A binder for a partly greasy protein surface has a chemical problem to solve: it must cover the nonpolar side chains closely while giving the polar groups among them partners as good as the water they lose. The surface here belongs to the sulfur relay protein TusB from Photobacterium, and the binder is a nanobody. All structures and binding outcomes below are computed predictions, and none has been measured.

Target sequence: MLHMIFSSPFQNRALQQCMAQLLPGDEILLLQDGVVAATAPGQLESVLTQGVAVYALDTDLLARGLAGRVVSEVEVIDHNRFVELTVCHPNCMKWA

Starting nanobody: EVQLVESGGGLVQAGGSLRLSCVASGITIEDHLIAWYRQPPGNERDWVATIFYDAAVYADSVKGRFTVSRDNAKNTLYLQMNSLEPEDTATYYCWDAFRDIWGQGTLVTVSS

Here is the predicted structure of the unmutated complex.
Amino acid sequence: MLHMIFSSPFQNRALQQCMAQLLPGDEILLLQDGVVAATAPGQLESVLTQGVAVYALDTDLLARGLAGRVVSEVEVIDHNRFVELTVCHPNCMKWA
Amino acid sequence: EVQLVESGGGLVQAGGSLRLSCVASGITIEDHLIAWYRQPPGNERDWVATIFYDAAVYADSVKGRFTVSRDNAKNTLYLQMNSLEPEDTATYYCWDAFRDIWGQGTLVTVSS
């Protein structure tokens, strides 16, 4: 399943709730204000150490001035890669 | 309220063309990831195409024959279907991934 995180971990608990419900093969995509988590050491530590793939959308990072601040374990993706991810997973879940 | 309304379906002969419309209200379609799905009679929904801004991806079965596009002024998504085959017969739906909403569907029947 692809989990789409739309809100900052400093605004609500959407990311934390998502991370508590991950199953094998699930991936995380950070969108809109959710991309803030890609720059915050420790917000993703538990899932990154388990080898869970975490992505962040490049245009959302750029719009927030965060493009140069992404932790190395998070993959920055463009619109084409985002569309491909939504096709590769049987289901997408929204967290806001 | 958020709503998607499909139209433009009908009966067409094999080799023909149709253009389907998906009119959105309650969202700005330009900023959303929208997909076309189809449900052949007696079968499950199949993915057809997805669009997000300038990015579009198509199922292999429709690649080169179908094209998605948007008219942002009309808040409308289009599916241009060319070289239609009987296997394209289905009810076609648009889906907004960000709201998890579906339209009511529009029926396309392709006769041999």

Numbering runs sequentially along each chain, without an antibody scheme. The nanobody sits mainly against a target helix carrying His79, Asn80, Phe82, Val83, Glu84, Thr86 and Val87. Each candidate is made from the running best, initially the starting design, and compared with it.

The first candidate is L33M+T50R. The binder's Leu33, in CDR1, packs against target Phe82, Val83 and Thr86, while its Thr50, in CDR2, rests on Val83. Predicted affinity falls, and no reliable binding pose emerges. Methionine is more flexible than leucine, and arginine brings a bulky charge to a nonpolar spot, so either could be responsible.

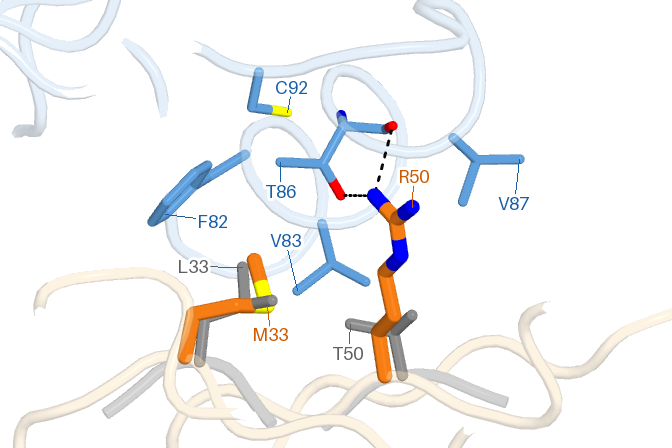
L33M+T50R beside target Phe82, Val83 and Thr86, with old side chains gray, new ones orange and target residues blue. In every panel, a dashed line is a polar contact in that particular model; the text follows the consensus of the predictions, so the two can differ.

L33V+A56W shortens that same leucine and enlarges the binder's Ala56, a CDR2 residue that only grazes target Asn80. This candidate is far inferior by the score, and its placement is uncertain. Valine may fall short of the helix, or tryptophan may find too little room.

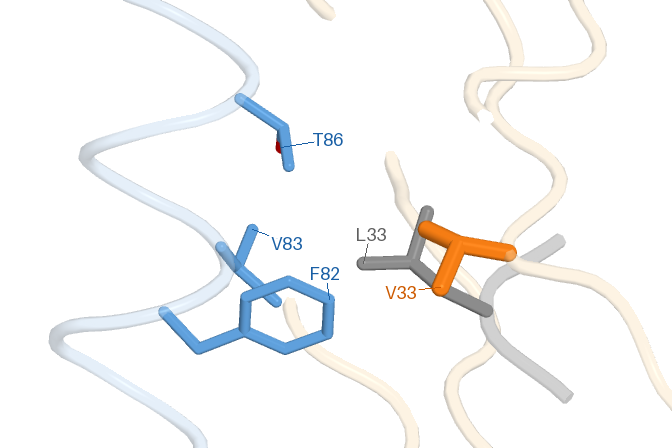
L33V with target Phe82, Val83 and Thr86.

T50I+Y53N replaces the threonine on target Val83 and the binder's Tyr53, a CDR2 ring lying against target His79. Predicted affinity decreases sharply, leaving no dependable pose. Isoleucine might seem a natural partner for valine, but it is larger than threonine and lacks its hydroxyl, and the simultaneous loss of the ring obscures its effect.

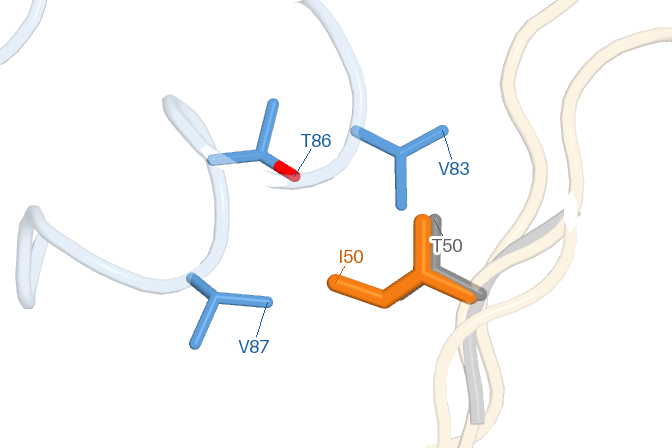
T50I with target Val83, Thr86 and Val87.

In D54E+V57R, both replacements lie in CDR2, where Asp54 hydrogen-bonds to target His79 and Val57 touches target Val83. Predicted affinity rises, and this becomes the running best. Glu54, one carbon longer than aspartate, keeps the hydrogen bond and also packs against His79. Arg57 retains the Val83 contact while adding a hydrogen bond to target Asn80 and a salt bridge to target Glu84. Arginine probably suits this spot because its hydrocarbon stem covers a nonpolar residue while its charged tip reaches polar ones, although Glu54 may share the credit.

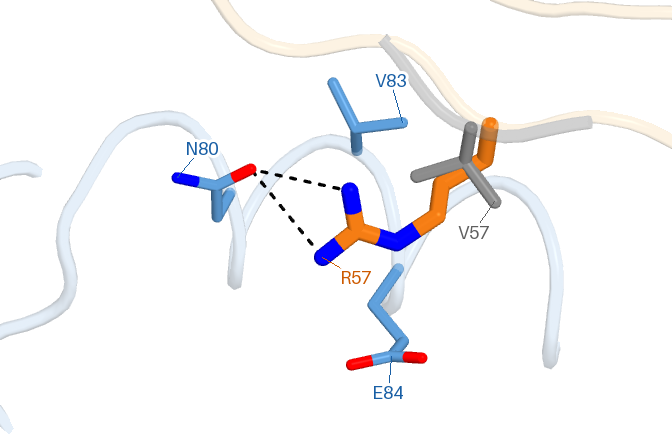
V57R with target Asn80, Val83 and Glu84.

T50D+Y53F puts an acid in place of the threonine on target Val83 and removes the hydroxyl from the tyrosine on target His79. Predicted affinity falls steeply, and the complex cannot be modelled with confidence. Burying a carboxylate against valine would be costly, though the missing hydroxyl could also matter.

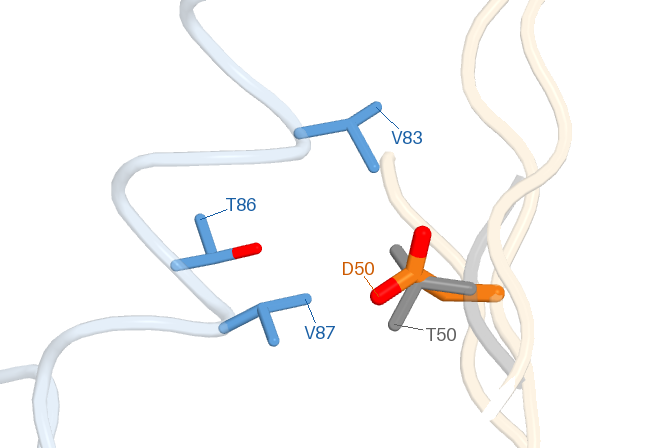
T50D, overlaid on the earlier design's pose, with target Val83, Thr86 and Val87.

L33S+Y53F pairs the same tyrosine replacement with serine in place of the leucine spanning target Phe82, Val83 and Thr86. By the score it is much inferior, with no trustworthy pose. Small, polar serine would probably leave much of that patch uncovered.

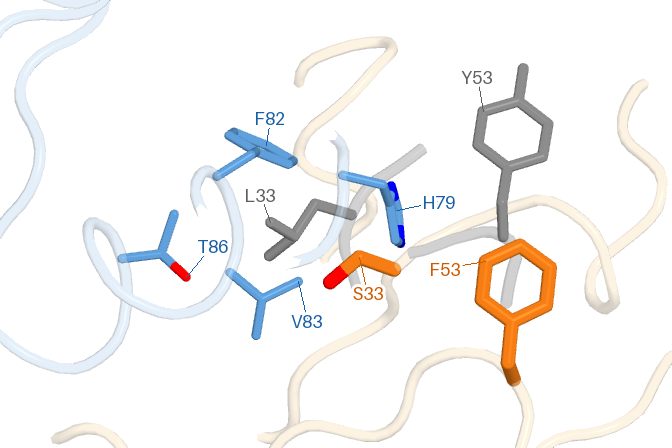
L33S+Y53F with target His79, Phe82, Val83 and Thr86.

Y53Q+F98Y changes the ring on target His79 together with the binder's Phe98 in CDR3. In the running best, Phe98 packs against target Phe6 and Phe82, and its backbone hydrogen-bonds to target Lys94. A large decrease in predicted affinity follows, and the pose is unresolved. Glutamine gives up an aromatic face, while tyrosine adds a hydroxyl that may be hard to accommodate among nonpolar rings.

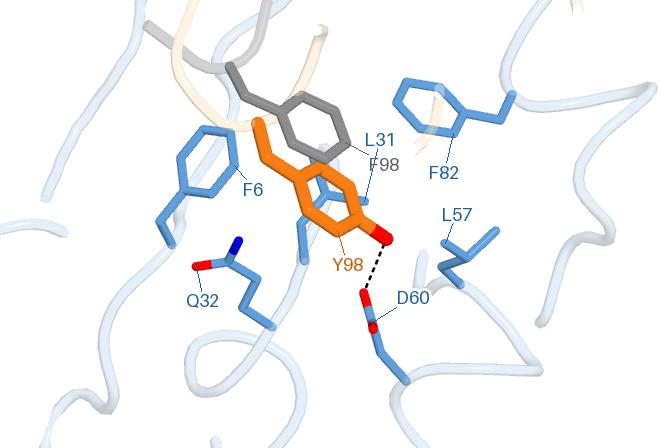
F98Y with target residues including Phe6, Gln32 and Phe82.

E54D+R57P shortens the glutamate that bonds to and packs on target His79, and replaces the arginine touching target Asn80, Val83 and Glu84. Predicted affinity decreases. Asp54 keeps only the hydrogen bond, Pro57 keeps only the Val83 contact, and the binder's Leu33 loses touch with target Thr86. This supports the value of the longer side chains without separating them, and proline may also strain the backbone.

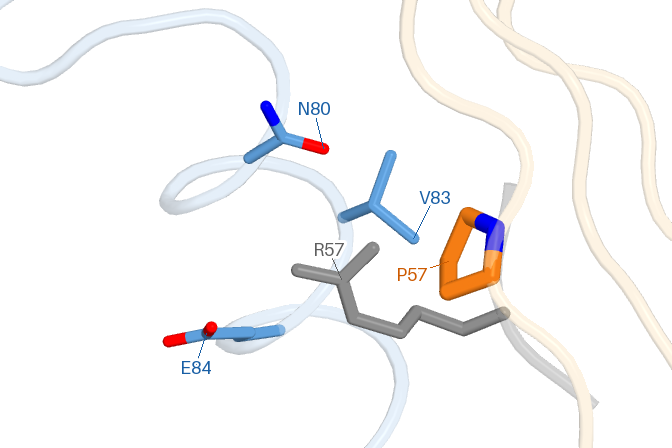
R57P with target Asn80, Val83 and Glu84.

A56I+R99T alters the binder's Ala56, which now has no consistent target contact, and its Arg99, a CDR3 residue whose positive charge lies near that of target Lys94. The candidate is superior by the score and takes over as the running best. Ile56 merely brushes target Asn80, and Thr99 makes no lasting contact. Relief of charge repulsion is a plausible explanation, since an interface can improve without gaining a bond, but neither replacement is tested alone.

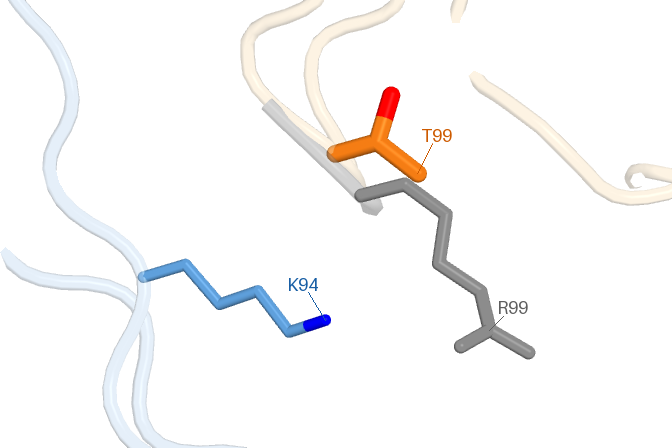
R99T with target Lys94.

L33P+W95Y replaces the leucine on the target helix and the binder's Trp95, a CDR3 residue that packs against target Cys92 in the running best. Predicted affinity falls a long way, and no convincing pose is found. Proline could distort CDR1 while shortening its reach, and tyrosine offers a smaller ring than tryptophan.

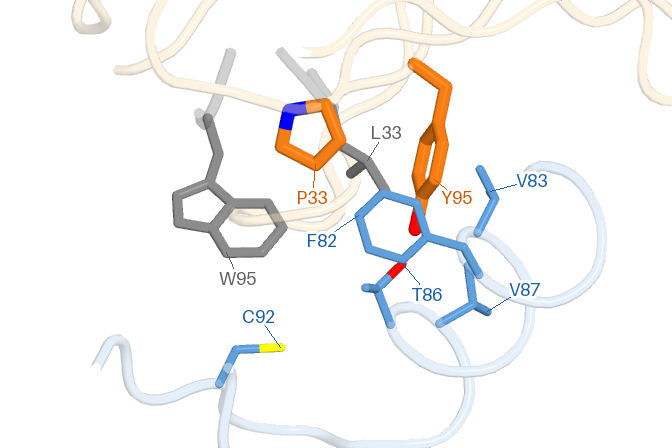
L33P+W95Y with target Phe82, Val83, Thr86, Val87 and Cys92.

Y53N+F98N puts asparagine in place of two binder rings, one on target His79 and the other on target Phe6 and Phe82. The result is inferior by the score. The nanobody adopts a different pose, in which Asn53 hydrogen-bonds to target Asn91 and Asn98 lightly touches target Met93. The new bond apparently cannot make up for the lost aromatic packing.

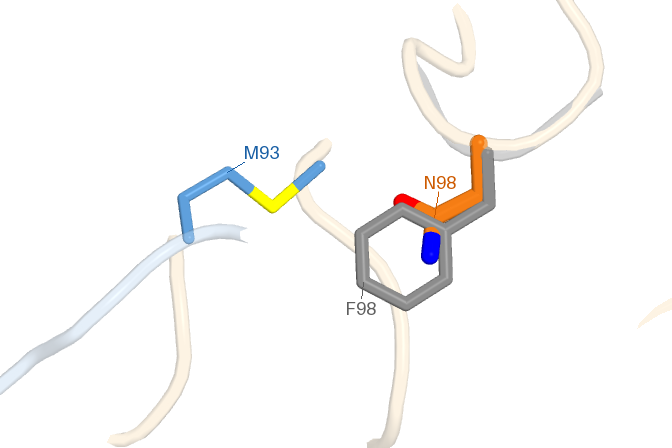
F98N with target Met93, the old binder overlaid on the new pose.

L33D+T50N changes two binder residues that share target Val83, with Leu33 also reaching Phe82 and Thr86. Predicted affinity decreases greatly, and the binder has no well-defined position. Both new side chains favor water, and this largely nonpolar patch probably offers little compensation for burying them.

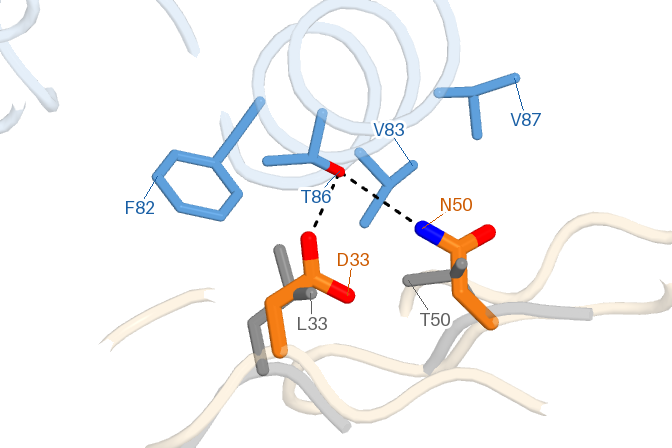
L33D+T50N with target Phe82, Val83, Thr86 and Val87.

F52W+Y53F alters neighboring CDR2 rings: Phe52 nestles against target Leu57, His79 and Phe82, and Tyr53 also meets His79. Although both positions stay aromatic, the candidate is far inferior by the score and lacks a reliable pose. Tryptophan may be the wrong shape for this space, or the tyrosine hydroxyl may have a role that the contacts do not reveal.

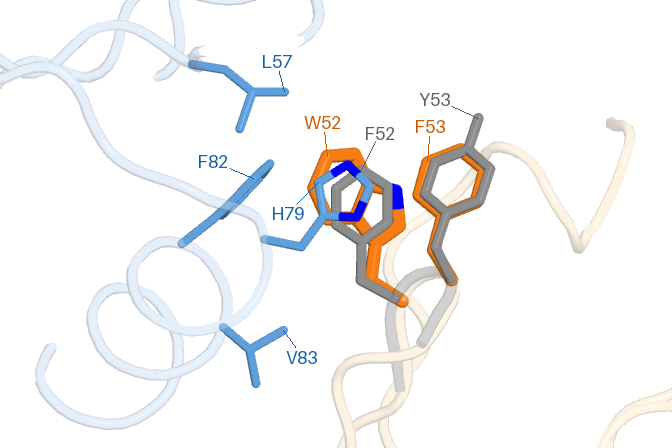
F52W+Y53F with target Leu57, His79, Phe82 and Val83.

L33K+Y53R introduces positive charges where leucine covers target Phe82, Val83 and Thr86 and tyrosine meets target His79. Predicted affinity falls heavily, with no secure placement. Unlike the binder's Arg57, which has an acidic partner, Lys33 would probably face mostly nonpolar surroundings.

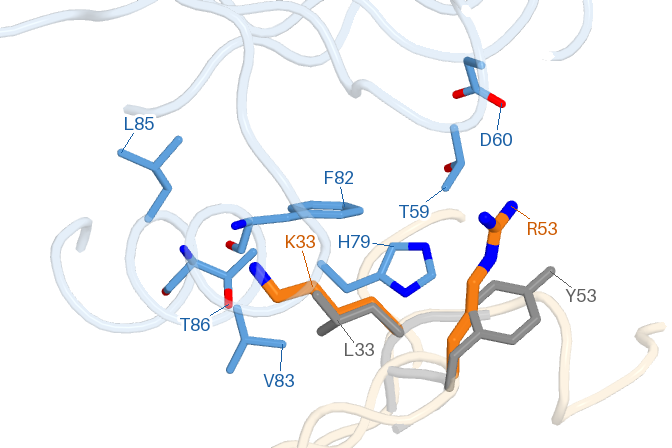
L33K+Y53R, overlaid on the earlier design's pose, with target residues including His79, Phe82, Val83 and Thr86.

F52V+Y53A shrinks both binder rings that contact target His79, the first of which also touches target Leu57 and Phe82. There is a large fall in predicted affinity, and the pose is uncertain. The replacements are nonpolar, but probably too small to fill the vacated space.

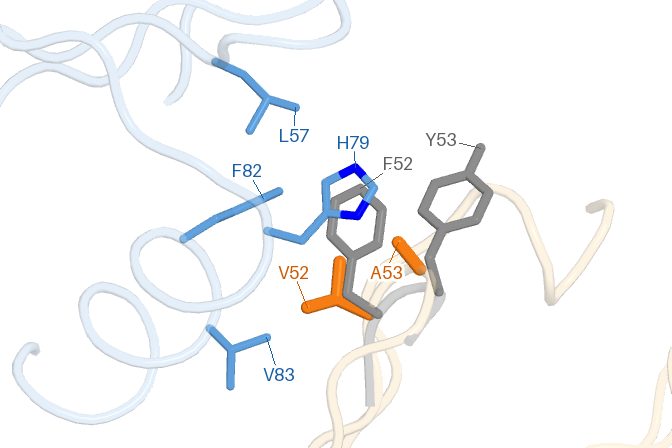
F52V+Y53A, overlaid on the earlier design's pose, with target Leu57, His79, Phe82 and Val83.

L33N+F52N places amides at two binder positions that both pack against target Phe82. The score ranks this candidate as much inferior, and no credible pose appears. Asparagine is close to leucine in shape, but its polarity likely makes it a poor cover for the target's ring.

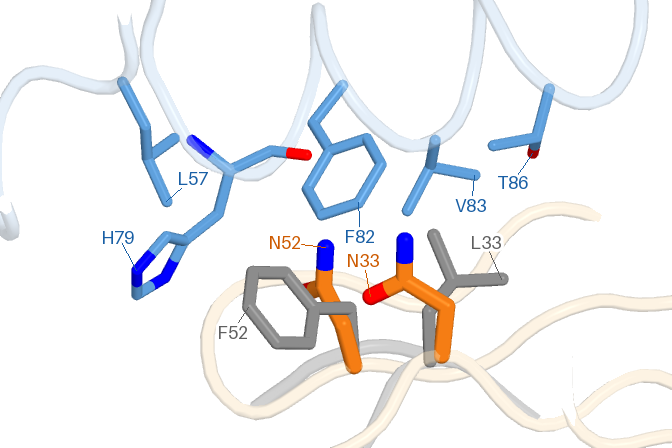
L33N+F52N, overlaid on the earlier design's pose, with target Leu57, His79, Phe82, Val83 and Thr86.

Y53W+A55G enlarges the ring on target His79 and removes the methyl group of the binder's Ala55, which packs against target His79 and Asn80. Predicted affinity decreases. Trp53 still lies against His79, while Gly55 only skims His79, Asn80 and Val83. Lost packing or a looser CDR2 could explain the result, though tryptophan may contribute too.

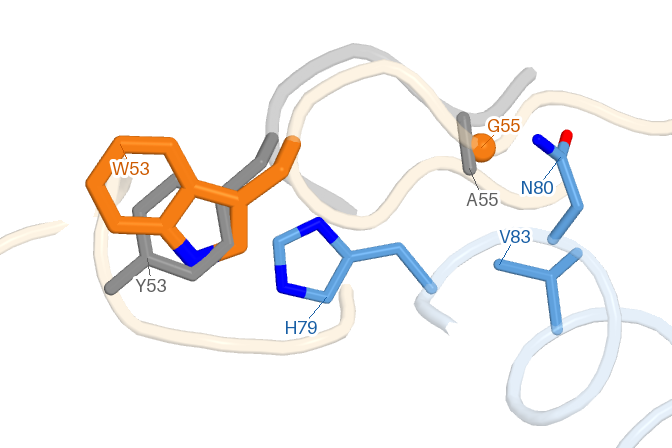
A55G+Y53W with target His79, Asn80 and Val83.

F52I+Y53F puts a branched side chain in place of the ring on target Leu57, His79 and Phe82, and takes the hydroxyl off the tyrosine on His79. Predicted affinity falls sharply, without a dependable pose. Isoleucine may not reproduce the flat face of phenylalanine, but every candidate containing Y53F fares this badly, so the cause remains ambiguous.

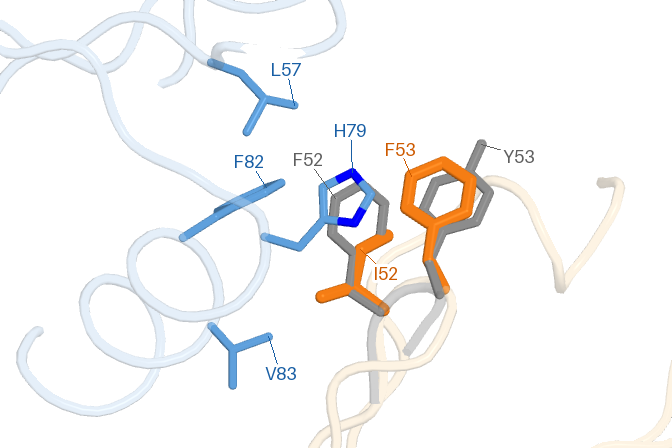
F52I+Y53F, overlaid on the earlier design's pose, with target Leu57, His79, Phe82 and Val83.

The best design overall carries D54E+A56I+V57R+R99T. It is far superior to the start by the score, and its predicted interface is moderately confident.

Final nanobody: EVQLVESGGGLVQAGGSLRLSCVASGITIEDHLIAWYRQPPGNERDWVATIFYEAIRYADSVKGRFTVSRDNAKNTLYLQMNSLEPEDTATYYCWDAFTDIWGQGTLVTVSS

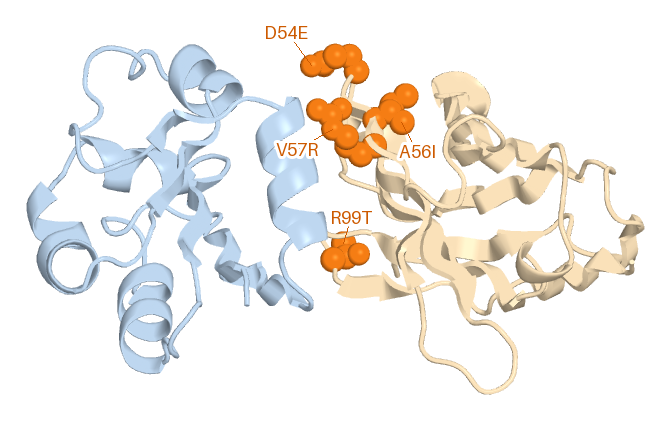
The whole final complex, with the target pale blue, the binder pale orange and side chains that differ from the start as orange spheres.

For this target, the predictions favor keeping a closely fitted, largely nonpolar center. That means binder Leu33 on target Phe82, Val83 and Thr86, small, uncharged Thr50 on Val83, and framework Trp47, never varied, on Val87. They also favor the existing binder rings: Phe52 against target Leu57, His79 and Phe82, Tyr53 on His79, Trp95 on Cys92, and Phe98 on Phe6 and Phe82. The methyl group of binder Ala55 completes the packing at target His79 and Asn80.

The predicted gains come around this center, from long binder side chains that both pack and bond, Glu54 at target His79 and Arg57 at target Asn80, Val83 and Glu84, and from Ile56 together with a neutral residue at binder position 99. The predictions argue against putting charges or amides on the nonpolar patch, resizing its well-fitted side chains, or placing a positive charge near target Lys94. Because all replacements come in pairs, these preferences are firmer as a pattern than for any single residue.